Tuning a minibinder against a bacterial CENP-V/GFA domain-containing protein

The target is a bacterial CENP-V/GFA domain-containing protein: MDTPSLDSNSDTHPGGCLCGNIRYVATGHPVVVAHCHCEDCQRLSGAGHTTGAMFATTHFEISGNFAEYTLVSSAGNQVTKVFCPTCGSPILGKNDGMEGLVTVSLGTMDDSSGFDPEVVIFANNRKPWDIMSDTLATFPEQPKWSPENTR

The starting binder is: GDEEVLKQMKRLKNIFRRFLKYAEGNPNPKQFSYFFGMFMGEGLEKLYDELSEEAKEKRRKKLEKFEEAYEEVKKAKSPEELKKIIKKLKKILN

All structures and binding effects here are computed, not measured, and may be mistaken.

The first mutant is Y34L+F39K, in the binder's helix 2. Y34 rests on target M98 and hydrogen-bonds to target Q142, while F39 touches target V32. Does this mutant retain less predicted affinity than the starting binder?

Prediction: Yes, it retains less, so the starting binder is the current lead. No reliable binding pose emerges. Shrinking one aromatic residue and putting a charge beside a valine could both cost hydrophobic contact.

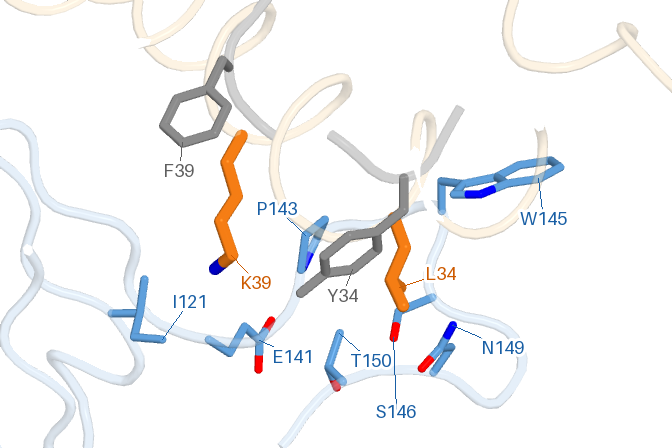
Y34L+F39K near target P143 and W145, with old side chains gray, new ones orange and target residues blue. These views use one predicted model apiece and draw its polar contacts as dashes; the text goes by what most predictions agree on, which may be fewer bonds.

R18V+K21R+Y22R+M38Y spans helices 1 and 2. R18 forms a salt bridge with target E118 and hydrogen-bonds to target H29 and the P30 and V31 backbone. K21 grazes target D7 and S8, Y22 lies against target A56 and L101, and M38 meets target P143. Is modelled binding lost?

Prediction: Yes, it declines sharply, and the binder cannot be placed with confidence. Valine cannot reproduce R18's polar network, though any of the substitutions may contribute.

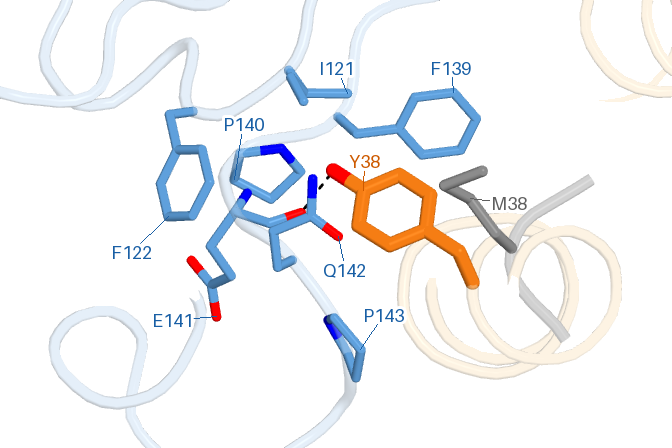
M38Y near target F139, Q142 and P143.

Say we put R11T+G43M into the binder. R11, in helix 1, forms a salt bridge with target D116, and G43, in helix 2, scarcely reaches target F139. Gain, loss, or no real change in predicted binding?

Prediction: A large gain, making this the current lead. T11 sits against target E118, M43 covers target F139, and binder Q8 gains a hydrogen bond to the target's L136 backbone. Methionine plausibly supplies greasy surface that glycine lacks, but the two effects cannot be separated.

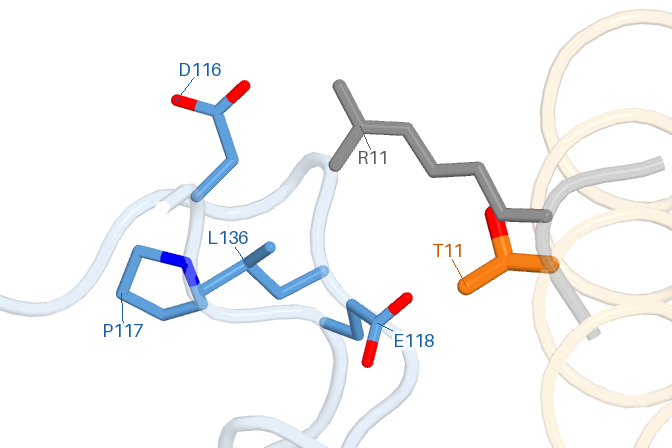
R11T near target D116 and E118.

Next is E4W+I15F+R18K+M38H. E4 skims target D134 and T135, I15 touches target V32 and E118, R18 links target H29, P30, V31 and E118, and M38 contacts target P143. Might this mutant be expected to bind more poorly?

Prediction: Yes, much poorer binding is expected, with no trustworthy pose. Lysine keeps arginine's charge but lacks its broad hydrogen-bonding group, and phenylalanine may crowd position 15.

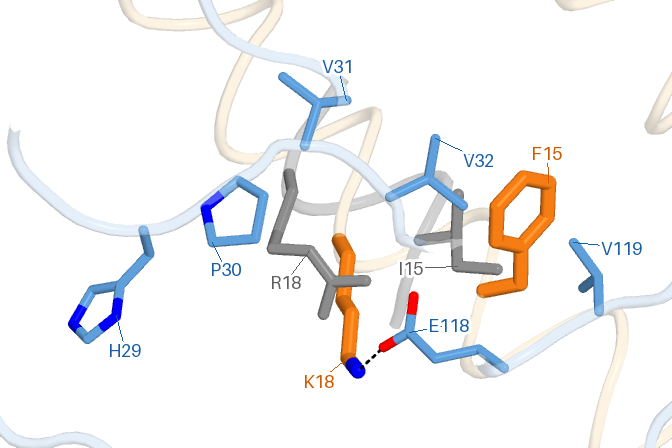
R18K+I15F near target H29, V32 and E118.

In helix 2, Q31 touches target M98 and hydrogen-bonds to the target's E99 backbone, while S33 meets target W145. Quick check on Q31Y+S33L: predicted gain, loss, or wash?

Prediction: A large loss. Y31 still touches target M98 but drops the hydrogen bond, and L33 finds no lasting partner. The binder shifts, and its Q8, F35 and K74 lose contacts. The larger side chains may not fit here.

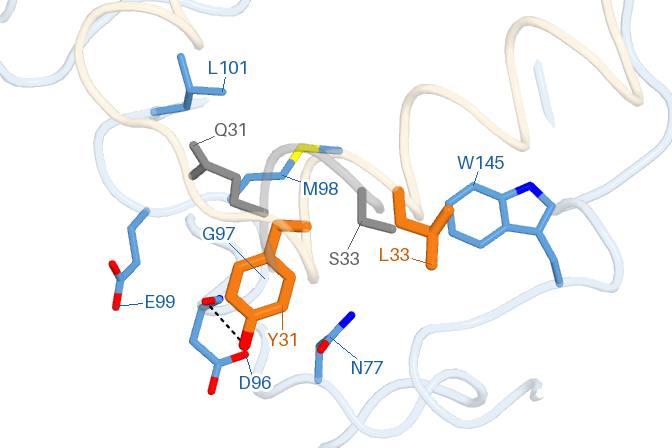
Q31Y+S33L near target M98, E99 and W145.

R18E+K21L+E45P+K46Y changes the arginine linking target H29 and E118. K21 and E45 only brush target N9 and R151, respectively, and K46 leans on target F139. Does this mutant retain less predicted affinity than the current lead?

Prediction: Yes, far less, and its placement is uncertain. Binder E18 probably repels target E118, and proline may disturb helix 2.

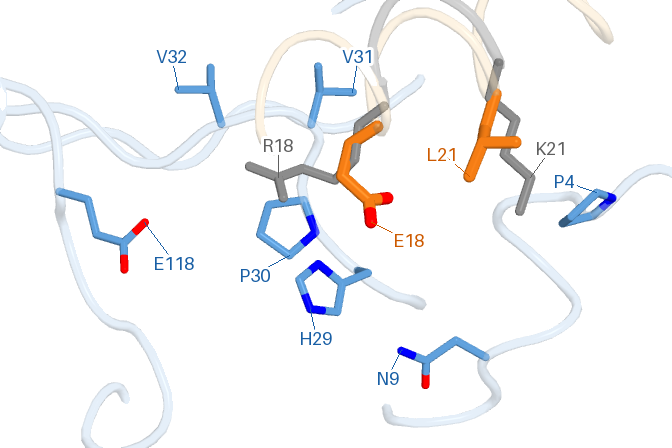
R18E+K21L near target N9, H29 and E118.

In helix 1, E4 hardly reaches target D134 and T135, while Y22 rests on target A56 and L101. Is modelled binding lost with E4L+Y22F?

Prediction: No, it improves, and this becomes the current lead. L4 settles against target T135, while F22 keeps tyrosine's partners and adds target G100. Both substitutions remove polar groups, which may allow closer packing.

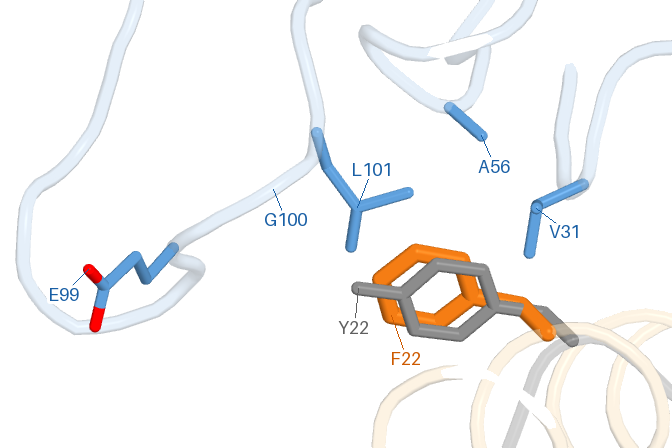
Y22F near target A56, G100 and L101.

Say we introduce L4V+Q31M+E42Q+M43R. L4 touches target T135, Q31 engages target M98 and E99, E42 meets target P143, and M43 lies across target F139 and P143. Gain, loss, or no real change in computed binding?

Prediction: A loss. V4 disengages, M31 lacks the bond to the target's E99 backbone, and binder R18 loses its bond to target H29. Q42 keeps its contact, and R43 touches target F139 and bonds to the target's E141 backbone, apparently without making up the difference.

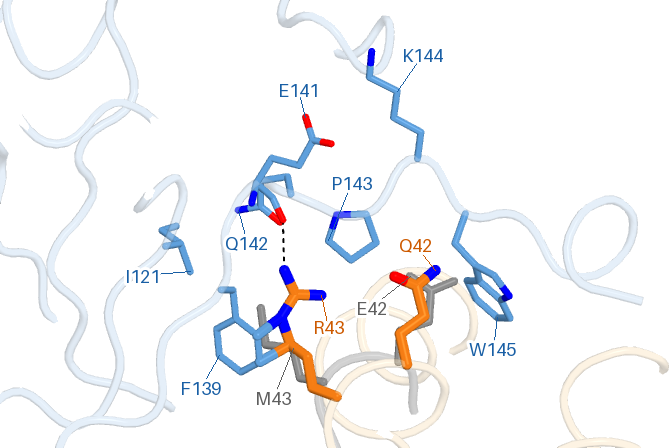
M43R+E42Q near target F139, E141 and P143.

Q31N+E42F shortens the amide bonded to the target's E99 backbone and replaces the glutamate beside target P143. Should we expect poorer binding?

Prediction: No, it should be similar, and the current lead stays. N31 preserves the bond, F42 reaches target I121, F139 and P143, and binder M40 and L44 meet target W145. Binder F19 and M43 lose their packing against target V31 and F139, respectively, perhaps cancelling the gains.

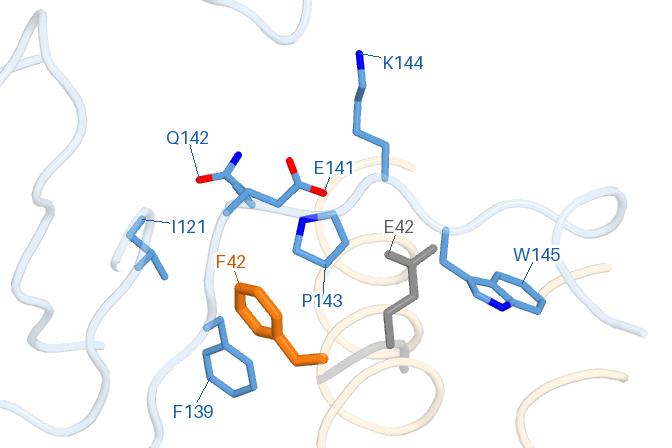
E42F near target I121, F139 and P143.

Q31 contacts target M98 and E99, while E50, in a binder loop, has no regular partner. Quick check on Q31N+E50K: predicted gain, loss, or wash?

Prediction: A wash, so neither is kept. K50 is also unengaged, and N31 holds the bond to the target's E99 backbone. Either amide seems long enough.

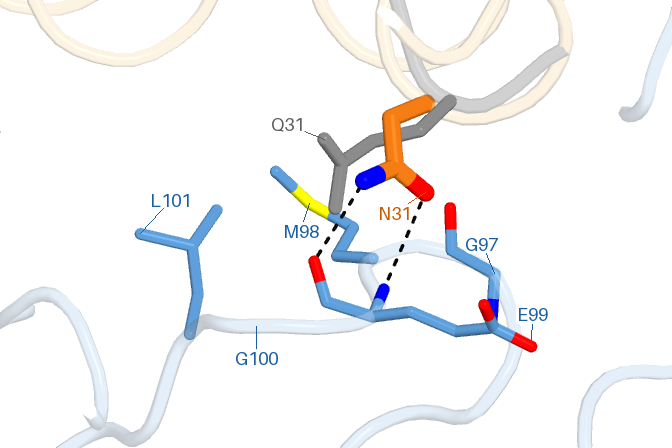
Q31N near target M98 and E99.

Q31N+Y34N+M38F+K46Y runs along helix 2. Q31 engages target M98 and E99, Y34 touches target M98, M38 meets target Q142, and K46 grazes target F139 and P140. Does this mutant retain less predicted affinity than the current lead?

Prediction: No, about the same, and it is not carried forward. N31 and F38 keep the old partners, N34 bonds to the target's G97 backbone, and Y46 presses against target F139 and P140. These additions may just offset the loss of Y34's packing.

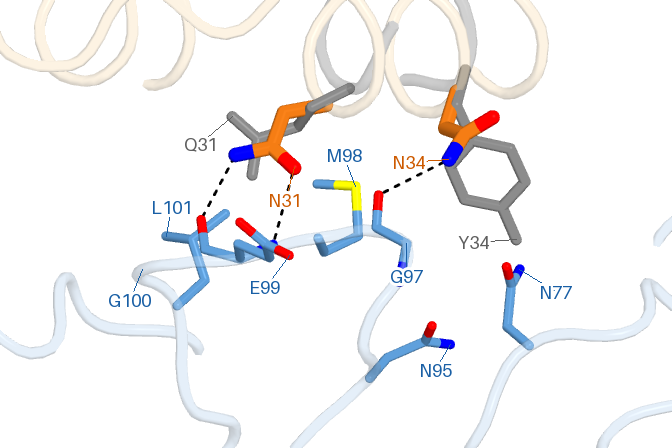
Q31N+Y34N near target G97, M98 and E99.

In helix 1, Q8 bonds to the target's T135 and L136 backbone and touches target A137, while I15 sits against target V32 and E118. Is modelled binding lost with Q8F+I15Y?

Prediction: Yes, it falls steeply. F8 keeps packing but cannot make those bonds. Y15 gains bonds to the target's V33 and D116 backbone, yet binder R18 loses its salt bridge and its bond to target H29, and binder L4 leaves target T135. The added bulk may push helix 1 out of position.

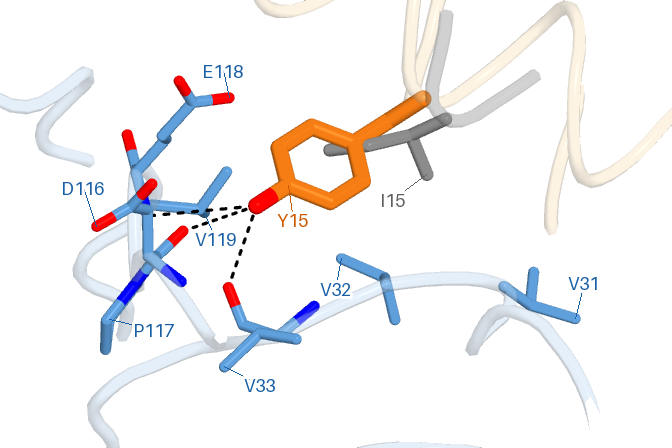
I15Y near target V32, V33 and D116.

Say we build Q31N+G41P+E42Y+K46M into helix 2. Q31 engages target M98 and E99, G41 has no consistent contact, E42 touches target P143, and K46 skims target F139 and P140. Gain, loss, or no real change in predicted binding?

Prediction: A gain, and this is now the current lead. N31 keeps its bond, P41 meets target W145, and Y42 covers target A137 and F139 while bonding to the target's T138 backbone. M46 is unengaged. The pose shifts, bringing binder L12, K21 and N28 to target A137, N9 and E99, respectively, while binder F19, M38 and M43 give up contacts. Tyrosine's ring and hydroxyl plausibly suit this target strand, but no substitution can be credited alone.

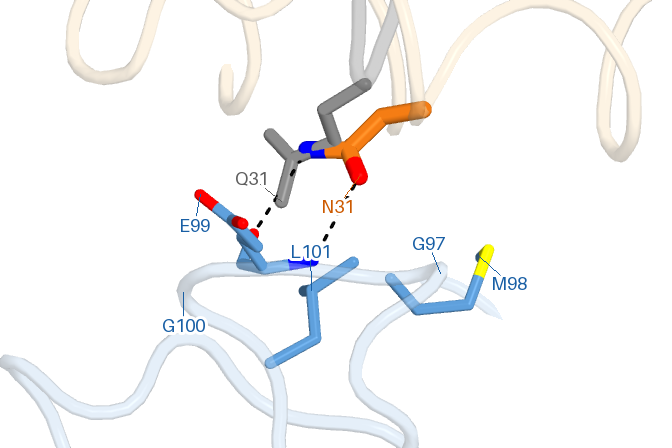
Q31N near target M98, E99 and G100.

K21 hydrogen-bonds to target N9, and Y70, in helix 3, lies against target W145 and bonds to its backbone. Might K21E+Y70W be expected to bind more poorly?

Prediction: No, binding should be similar, so the current lead stands. Both bonds vanish, while W70 still touches target W145, suggesting that neither bond is essential.

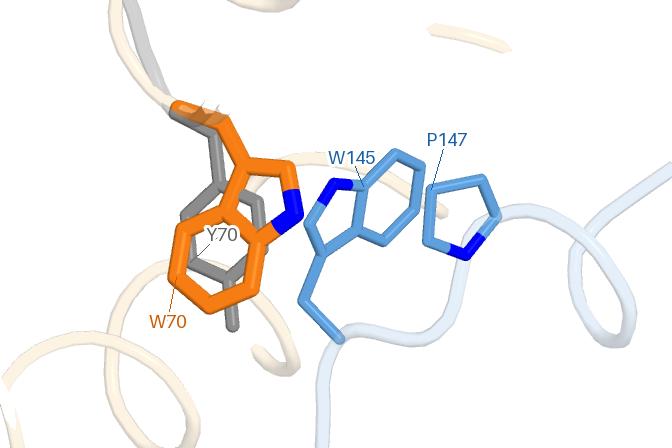
Y70W near target W145 and P147.

L4 touches target T135, F19 brushes target V31, F22 nestles among target A56, G100 and L101, and E67, in helix 3, meets target T150. Quick check on L4A+F19Y+F22R+E67I: predicted gain, loss, or wash?

Prediction: A large loss. Y19 contacts target V31 and R22 bonds to the target's G100 backbone, but A4 and I67 disengage. The binder shifts, and its R18 loses the bond to target H29. Placing a charge in F22's nonpolar site is one plausible cause.

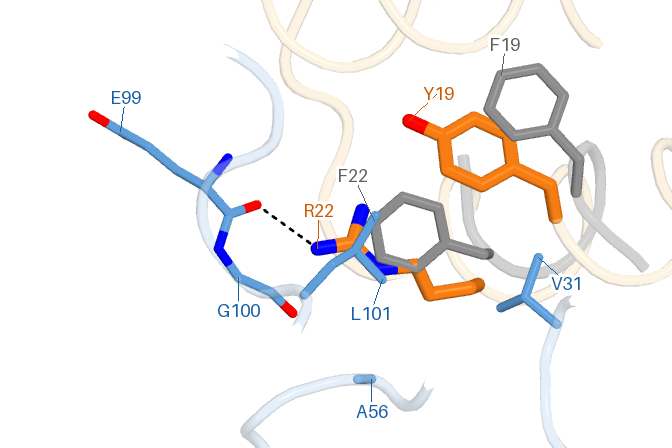
F22R+F19Y near target V31, A56 and L101.

The best design carries E4L+R11T+Y22F+Q31N+G41P+E42Y+G43M+K46M and is predicted to bind far better than the start, with a confidently modelled interface: GDELVLKQMKTLKNIFRRFLKFAEGNPNPKNFSYFFGMFMPYMLEMLYDELSEEAKEKRRKKLEKFEEAYEEVKKAKSPEELKKIIKKLKKILN

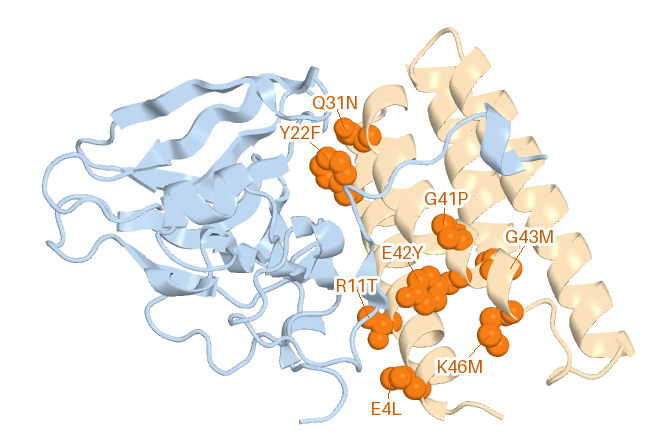
The final complex, with the target pale blue, the binder pale orange and changed side chains as orange spheres.

The predictions favor arginine at binder position 18, tying together target H29, P30, V31 and E118, and amides at positions 8 and 31 that bond to the target backbone. Around these they favor nonpolar packing: leucine at 4 against target T135, isoleucine at 15 against target V32, and phenylalanine at 22 against target A56 and L101. Target F139 and W145 appear to suit hydrophobic or aromatic cover, supplied by binder M38 and Y42 for the first and F36, M40, P41, L44 and Y70 for the second.

The predictions argue against replacing binder R18, putting aromatic rings at 8 and 15, placing arginine at 22, or giving up the amide at 31. Because every mutant combines substitutions, these preferences remain inferences.